Substitutions in a minibinder against an OmpR/PhoB-type domain

The target was an OmpR/PhoB-type domain-containing protein from Actinomycetota, and the sequence used may represent one domain of it.

Target sequence: METSARLAAQEAAVLKALLECRGRVVGRRELARLAGIAELNDRRCDSLLVAIRRHLGPDSIRTVRGRGWMLVPVAVDRAEVLLAA

Starting binder, 94 residues: SFEDYYSEESQEFLLNFYKKILKNMIKALKGVKSLGKLKKQIKKSSKKYKKILKSKKSNKKKLKKADKIFDEVLDLIYDNKADDEIFDKMLYNQ

Backbone model:
């Protein structure tokens, strides 16, 4: 199994949204809007976040039950590098 | 694991980040009578967290305990159904 050096388009769009909102919890509806994803159901969102966490580490994105997700501050630099690739 | 991705310095930064958030949560609940129990519970978690920070354990072990405490606090906030305005004040302190 091979880990890609780059994120797929929707994965990158989600990470960009989380990075732009660093320090805030971003809900699913706002994440969809910022990432330009028309329909972002729970399964699709979970799949995208799994892919992102594979590159950034398992605790890089904190799930906040009932509200959304937050990029952990220590992951910001690594996220920027990943998006520049 | 987290330590496979991030340096000791970054791990220490994250430990301090959790400390700041717990302090801000308590501050945001000041004077909110309907959430006095939640504030009391978060104060207990903050005391537990400070003991972890003072321990001689590695940052890896401290972070495992910190993550557990933070998850428990987030569950407490969820169970108490704090409104969006209070929730935002508790978590936004960068």

The target site combined basic residues (Arg62, Arg65, Arg67 and Arg78), nonpolar residues (including Val25, Val64, Pro73 and Val74) and a loop bearing the acidic Asp59. All structures and binding effects reported here came from computational prediction rather than measurement. Each candidate was made from, and compared with, the current lead, initially the starting binder.

(1) Changing binder phenylalanine 70 to tryptophan was predicted to be strongly detrimental. Phe70, in helix 3, had rested against target Arg62, whereas the variant could not be placed reliably on the target. The larger indole may not have fitted the available space.

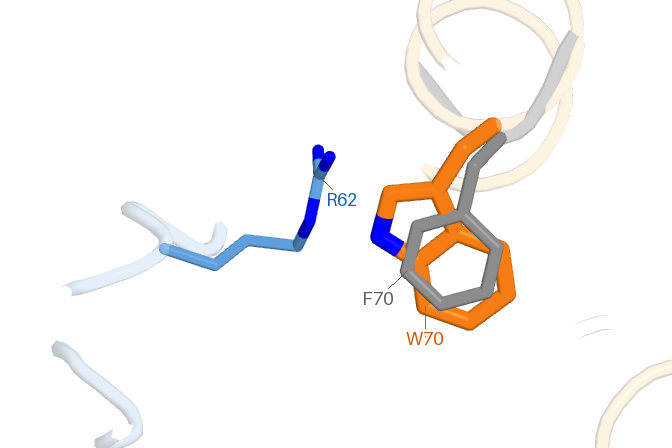
Phenylalanine 70 to tryptophan, overlaid on the earlier pose near target Arg62, with the old side chain gray, the new one orange and the target blue. These views use one predicted model apiece and draw its polar contacts as dashes; the text follows the consensus of the predictions, so the two can differ.

(2) When introduced together, tyrosine 18 to glutamate and tyrosine 78 to aspartate severely impaired predicted binding. Binder Tyr18, in helix 1, had hydrogen-bonded to target Arg62, and binder Tyr78, in helix 3, had lain against target Arg65 and Gly66. No dependable complex emerged. Charge complementary to the arginines apparently could not replace the aromatic rings, although neither substitution was tested alone.

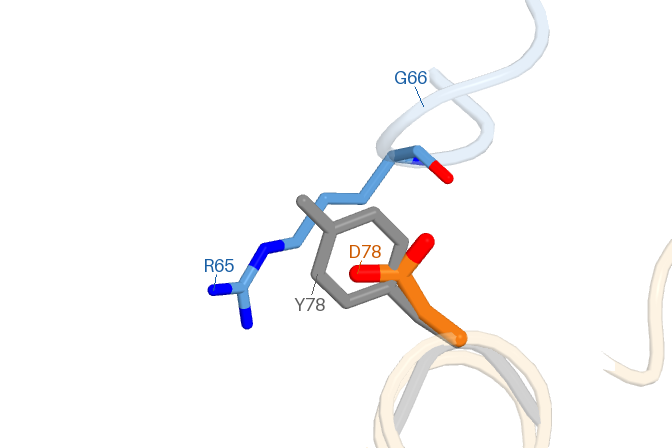
Tyrosine 78 to aspartate, overlaid on the earlier pose near target Arg65 and Gly66.

(3) Once phenylalanine 87 was changed to histidine, the binder was expected to grip far more loosely than the current lead. Phe87, in helix 4, had contacted target Val25, Val64 and Arg67. The variant's binding mode was uncertain, but a smaller, polar ring probably suited the valines poorly.

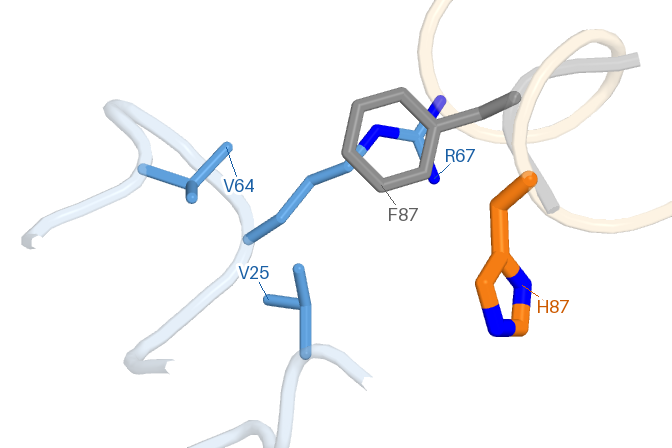
Phenylalanine 87 to histidine, overlaid on the earlier pose near target Val25, Val64 and Arg67.

(4) With aspartate 67 to asparagine, predicted binding improved greatly. Binder Asp67, in helix 3, had formed a salt bridge with target Arg62 but sat near the like-charged target Asp59. The neutral amide hydrogen-bonded to both, suggesting that relief of repulsion outweighed the lost salt bridge. Binder Phe2 and Tyr5 also gained contacts with target Pro58 and His55, respectively. This candidate became the current lead.

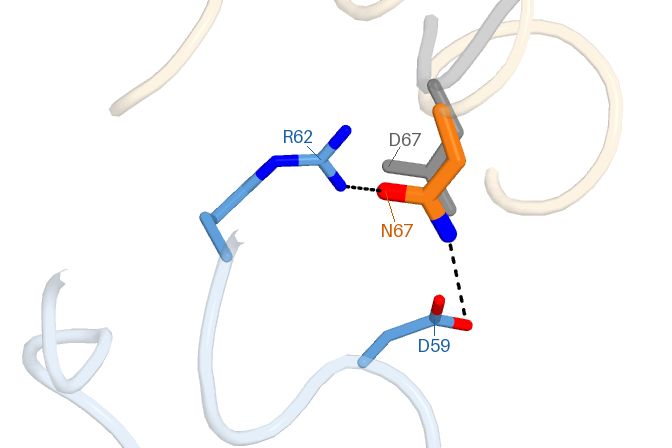
Aspartate 67 to asparagine, with target Asp59 and Arg62.

(5) The variant combining tyrosine 6 to phenylalanine and tyrosine 78 to phenylalanine was predicted to bind much worse. In the binder's N-terminal loop, Tyr6 had hydrogen-bonded to the backbone of target Leu56 and leaned on target Ala75 and Arg78. Lacking the hydroxyl, Phe6 only grazed the target, and binder Phe2 and Tyr5 also lost contacts. Binder Phe78 still met target Arg65 and Gly66, which implicated position 6 without isolating it.

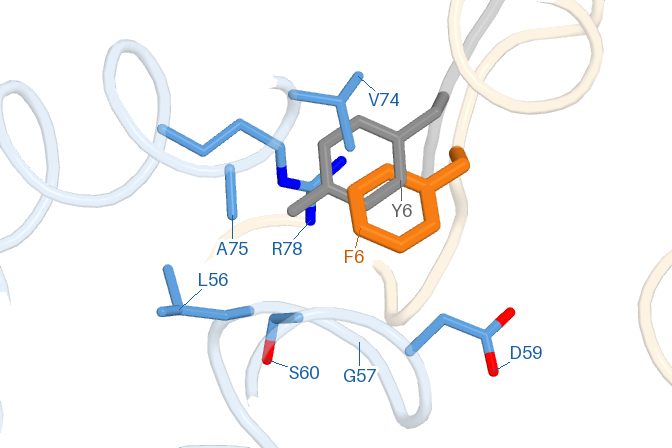
Tyrosine 6 to phenylalanine, with target residues including Leu56, Ala75 and Arg78.

(6) When introduced into the binder, alanine 82 to isoleucine improved predicted binding. This loop position made a backbone hydrogen bond to target Arg67 both before and after, so the contacts did not explain the gain. The branched side chain may have steadied the loop. This candidate became the current lead, carrying Asn67 and Ile82.

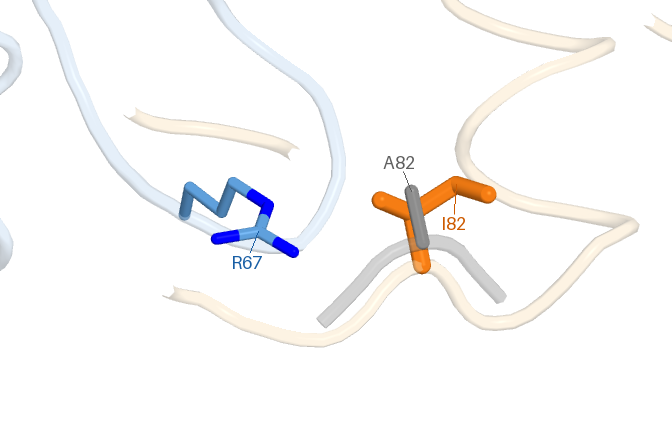
Alanine 82 to isoleucine, with target Arg67.

(7) Once serine 10 was changed to glutamate, the modelled grip was looser than that of the current lead. The new residue, in helix 1, kept contact with target Val74 and added a salt bridge to target Arg78, but binder Tyr5 lost its contact with that arginine. The added salt bridge was apparently not enough to make the exchange favorable.

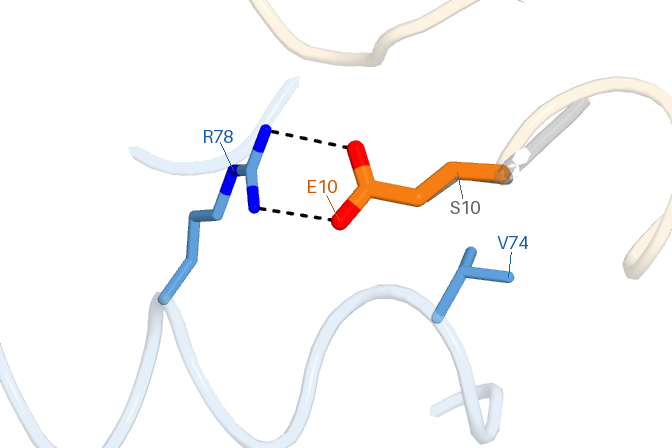
Serine 10 to glutamate, with target Val74 and Arg78.

(8) With glutamine 11 to phenylalanine, predicted binding held roughly steady. Neither side chain at this helix 1 position engaged the target consistently. Binder Phe2 lost contact with target Pro58, and binder Tyr5 lost its hydrogen bond to target Arg54 and its contact with target His55, at little apparent cost. The current lead was retained.

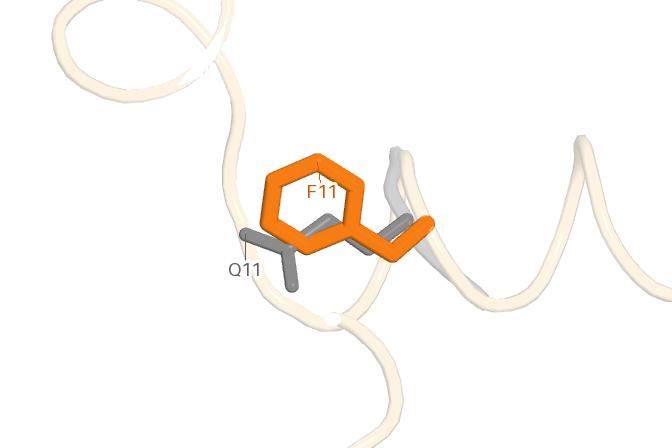
Glutamine 11 to phenylalanine, with no target residue near enough to be drawn.

(9) Pairing phenylalanine 2 to valine with leucine 91 to proline was predicted to be highly detrimental. Binder Phe2, in the N-terminal loop, had spanned target Pro58, Asp59 and Val74, of which valine reached only Asp59. Binder Leu91 had no persistent target contact, and Pro91 merely brushed target Gly23, while binder Tyr6, Tyr18 and Tyr92 lost interactions. Reduced nonpolar coverage, distortion of helix 4 by proline, or both could have been responsible.

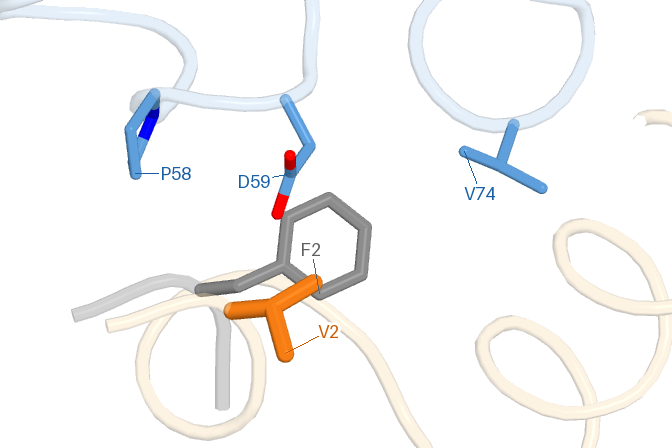
Phenylalanine 2 to valine, with target Pro58, Asp59 and Val74.

(10) When introduced together, leucine 74 to tyrosine and tyrosine 92 to leucine impaired predicted binding. In helix 3, binder Tyr74 kept contact with target Val64 and reached target Arg62, which lost its hydrogen bond to binder Tyr18 and its contact with binder Phe70. In helix 4, Leu92 gave up the tyrosine's contacts with target Gly23 and Arg24 and its hydrogen bond to the target Val25 backbone. Either change could have caused the decline.

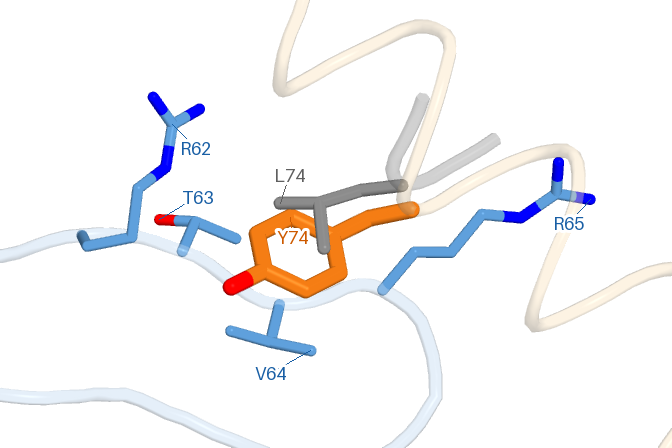
Leucine 74 to tyrosine, with target Arg62 through Arg65.

(11) Once phenylalanine 87 was changed to glutamine, the binder was expected to hold the target much more weakly. Gln87 stayed against target Arg67 but no longer met target Val25 or Val64, and binder Tyr18 and Asn67 lost their hydrogen bonds to target Arg62. A new salt bridge from binder Asp88 to target Arg67 apparently did not compensate.

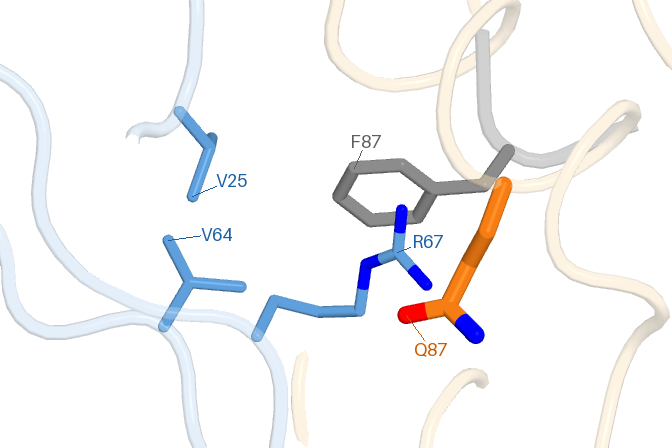
Phenylalanine 87 to glutamine, with target Val25, Val64 and Arg67.

(12) With isoleucine 82 to lysine, predicted binding deteriorated sharply. The backbone hydrogen bond to target Arg67 disappeared, as did the hydrogen bonds from binder Tyr18 and Asn67 to target Arg62. Since both alanine and isoleucine had supported the backbone bond, a positive charge near target Arg67 may have displaced the loop.

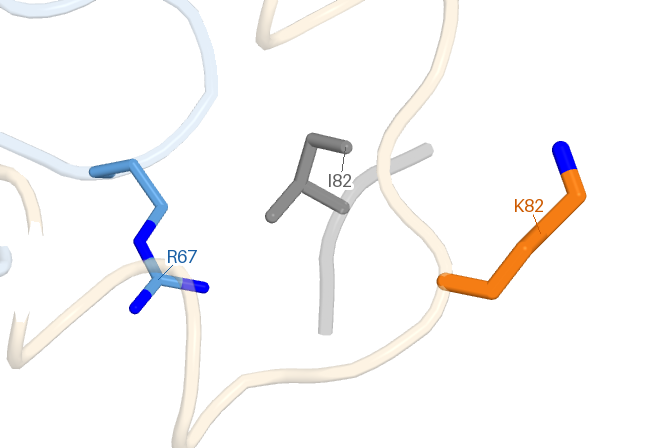
Isoleucine 82 to lysine, with target Arg67.

(13) Changing phenylalanine 87 to leucine was predicted to be very unfavorable. Although nonpolar, Leu87 contacted only target Arg67. Binder Leu91 took up target Val25 and Val64, but binder Leu74 lost contact with the latter and binder Tyr92 lost its hydrogen bond to the former. Together with the histidine and glutamine results, this suggested that the position needed both the size and the nonpolar character of a phenyl ring.

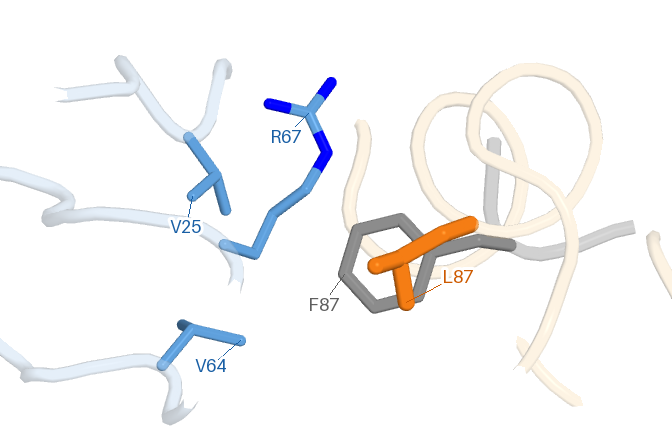
Phenylalanine 87 to leucine, with target Val25, Val64 and Arg67.

(14) When introduced into helix 3, aspartate 75 to proline greatly impaired predicted binding. Binder Asp75 had formed a salt bridge with target Arg65, and the variant yielded no trustworthy bound arrangement. Proline both removed the charge and lacked the backbone amide hydrogen used in a helix, and either feature could have mattered.

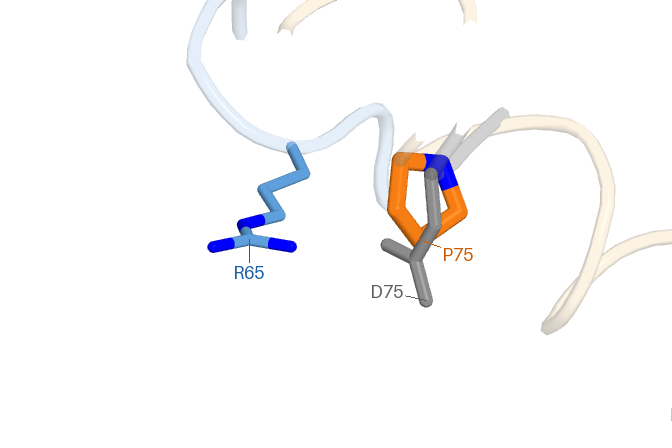
Aspartate 75 to proline, overlaid on the earlier pose near target Arg65.

(15) Once serine 10 to glutamate and glutamine 11 to phenylalanine were made together, the modelled grip was tighter than that of the current lead. Binder Glu10 again contacted target Val74 and paired with target Arg78, which again lost its packing contact with binder Tyr5. Target Asp59 gained contact with binder Leu63 and, marginally, Phe11, while binder Phe2 withdrew from target Pro58 and Asp59. Separately, in the same background, these substitutions had been detrimental and neutral, so their effects appeared interdependent, for reasons the contacts left unclear. This candidate became the current lead.

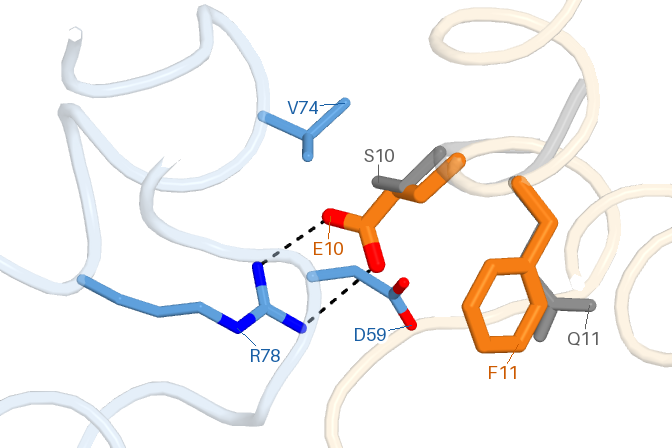
Serine 10 to glutamate and glutamine 11 to phenylalanine, with target Asp59, Val74 and Arg78.

(16) With tyrosine 6 to methionine and phenylalanine 87 to glutamine, predicted binding fell steeply. Binder Met6 lost the hydrogen bond to target Leu56 and only skimmed target Arg78, while binder Gln87 again left target Val25 and Val64. The binder shifted, and its Tyr5 lost interactions with target Arg54, His55 and Leu56. Gln87 had been very damaging alone, so the share due to methionine was uncertain.

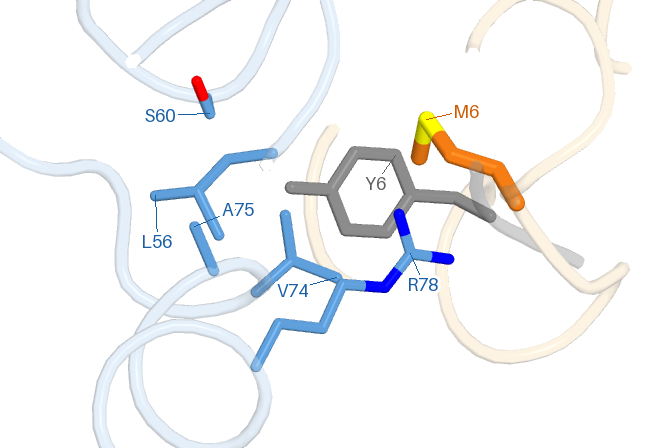
Tyrosine 6 to methionine, with target residues including Leu56, Val74 and Arg78.

(17) Changing tyrosine 6 to leucine was predicted to be detrimental. Binder Leu6 lacked the hydrogen bond to target Leu56 and made only glancing contact with target Val74 and Arg78. Binder Tyr5 again lost interactions with target Arg54 through Leu56, suggesting that Tyr6 helped position its neighbor.

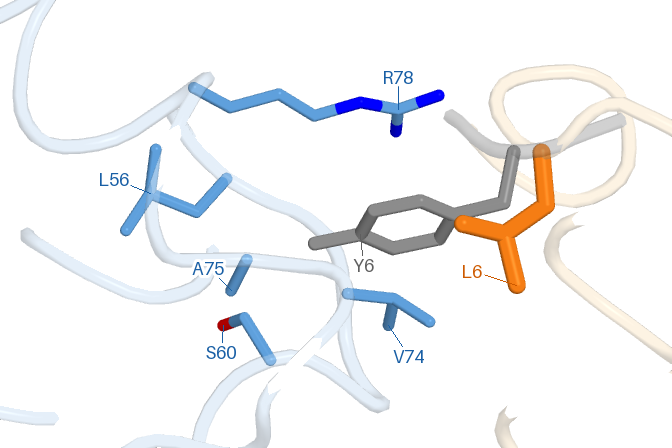
Tyrosine 6 to leucine, with target residues including Leu56, Val74 and Arg78.

(18) When introduced together, glutamate 10 to glycine and phenylalanine 13 to isoleucine weakened predicted binding. Binder Gly10 lost the salt bridge to target Arg78 and scarcely reached target Val74, whereas binder Ile13 preserved contact with target Pro73 and Val74. Glycine may also have loosened helix 1, although the two substitutions were not separated.

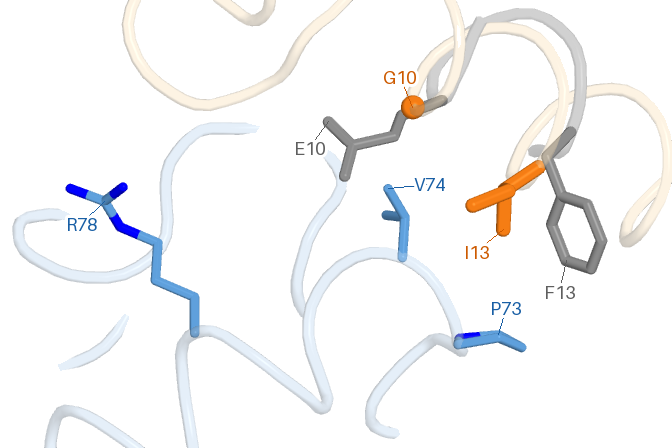
Glutamate 10 to glycine and phenylalanine 13 to isoleucine, with target Pro73, Val74 and Arg78.

Candidate 15 was the best overall and was predicted to bind far better than the starting binder. It carried Glu10, Phe11, Asn67 and Ile82, and its interface was modelled with confidence.

Final binder: SFEDYYSEEEFEFLLNFYKKILKNMIKALKGVKSLGKLKKQIKKSSKKYKKILKSKKSNKKKLKKANKIFDEVLDLIYDNKIDDEIFDKMLYNQ

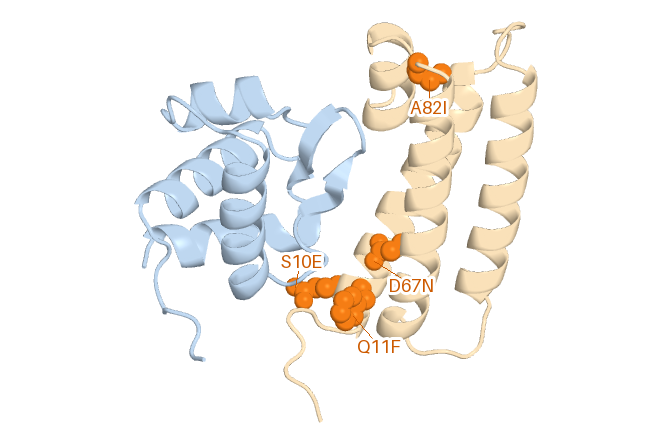
The final complex, with the target pale blue, the binder pale orange and side chains differing from the start as orange spheres.

Overall, the predictions favored specific aromatic side chains on the binder: Phe87 against target Val25, Val64 and Arg67, Phe70 against target Arg62, and Tyr6 hydrogen-bonded to the target Leu56 backbone. Binder Tyr18, Tyr78 and Tyr92 also lined the interface, although they were altered only in paired substitutions. Binder Phe13, Leu14 and Phe17 supplied nonpolar cover for target Met70 and Val72 through Val74, as binder Leu74 did for target Val64.

Among polar contacts, the favored design set binder Asp71, Asp75 and Asp84 opposite target Arg62, Arg65 and Arg67, respectively, but used a neutral amide at binder position 67, beside target Asp59. The predictions also preferred isoleucine at binder position 82, and favored Glu10 only when accompanied by Phe11. They disfavored like charges near target Asp59 or Arg67, smaller or more polar replacements for binder Phe87, extra bulk at binder position 70, loss of the tyrosine at position 6, and variants with proline in the contacting helices.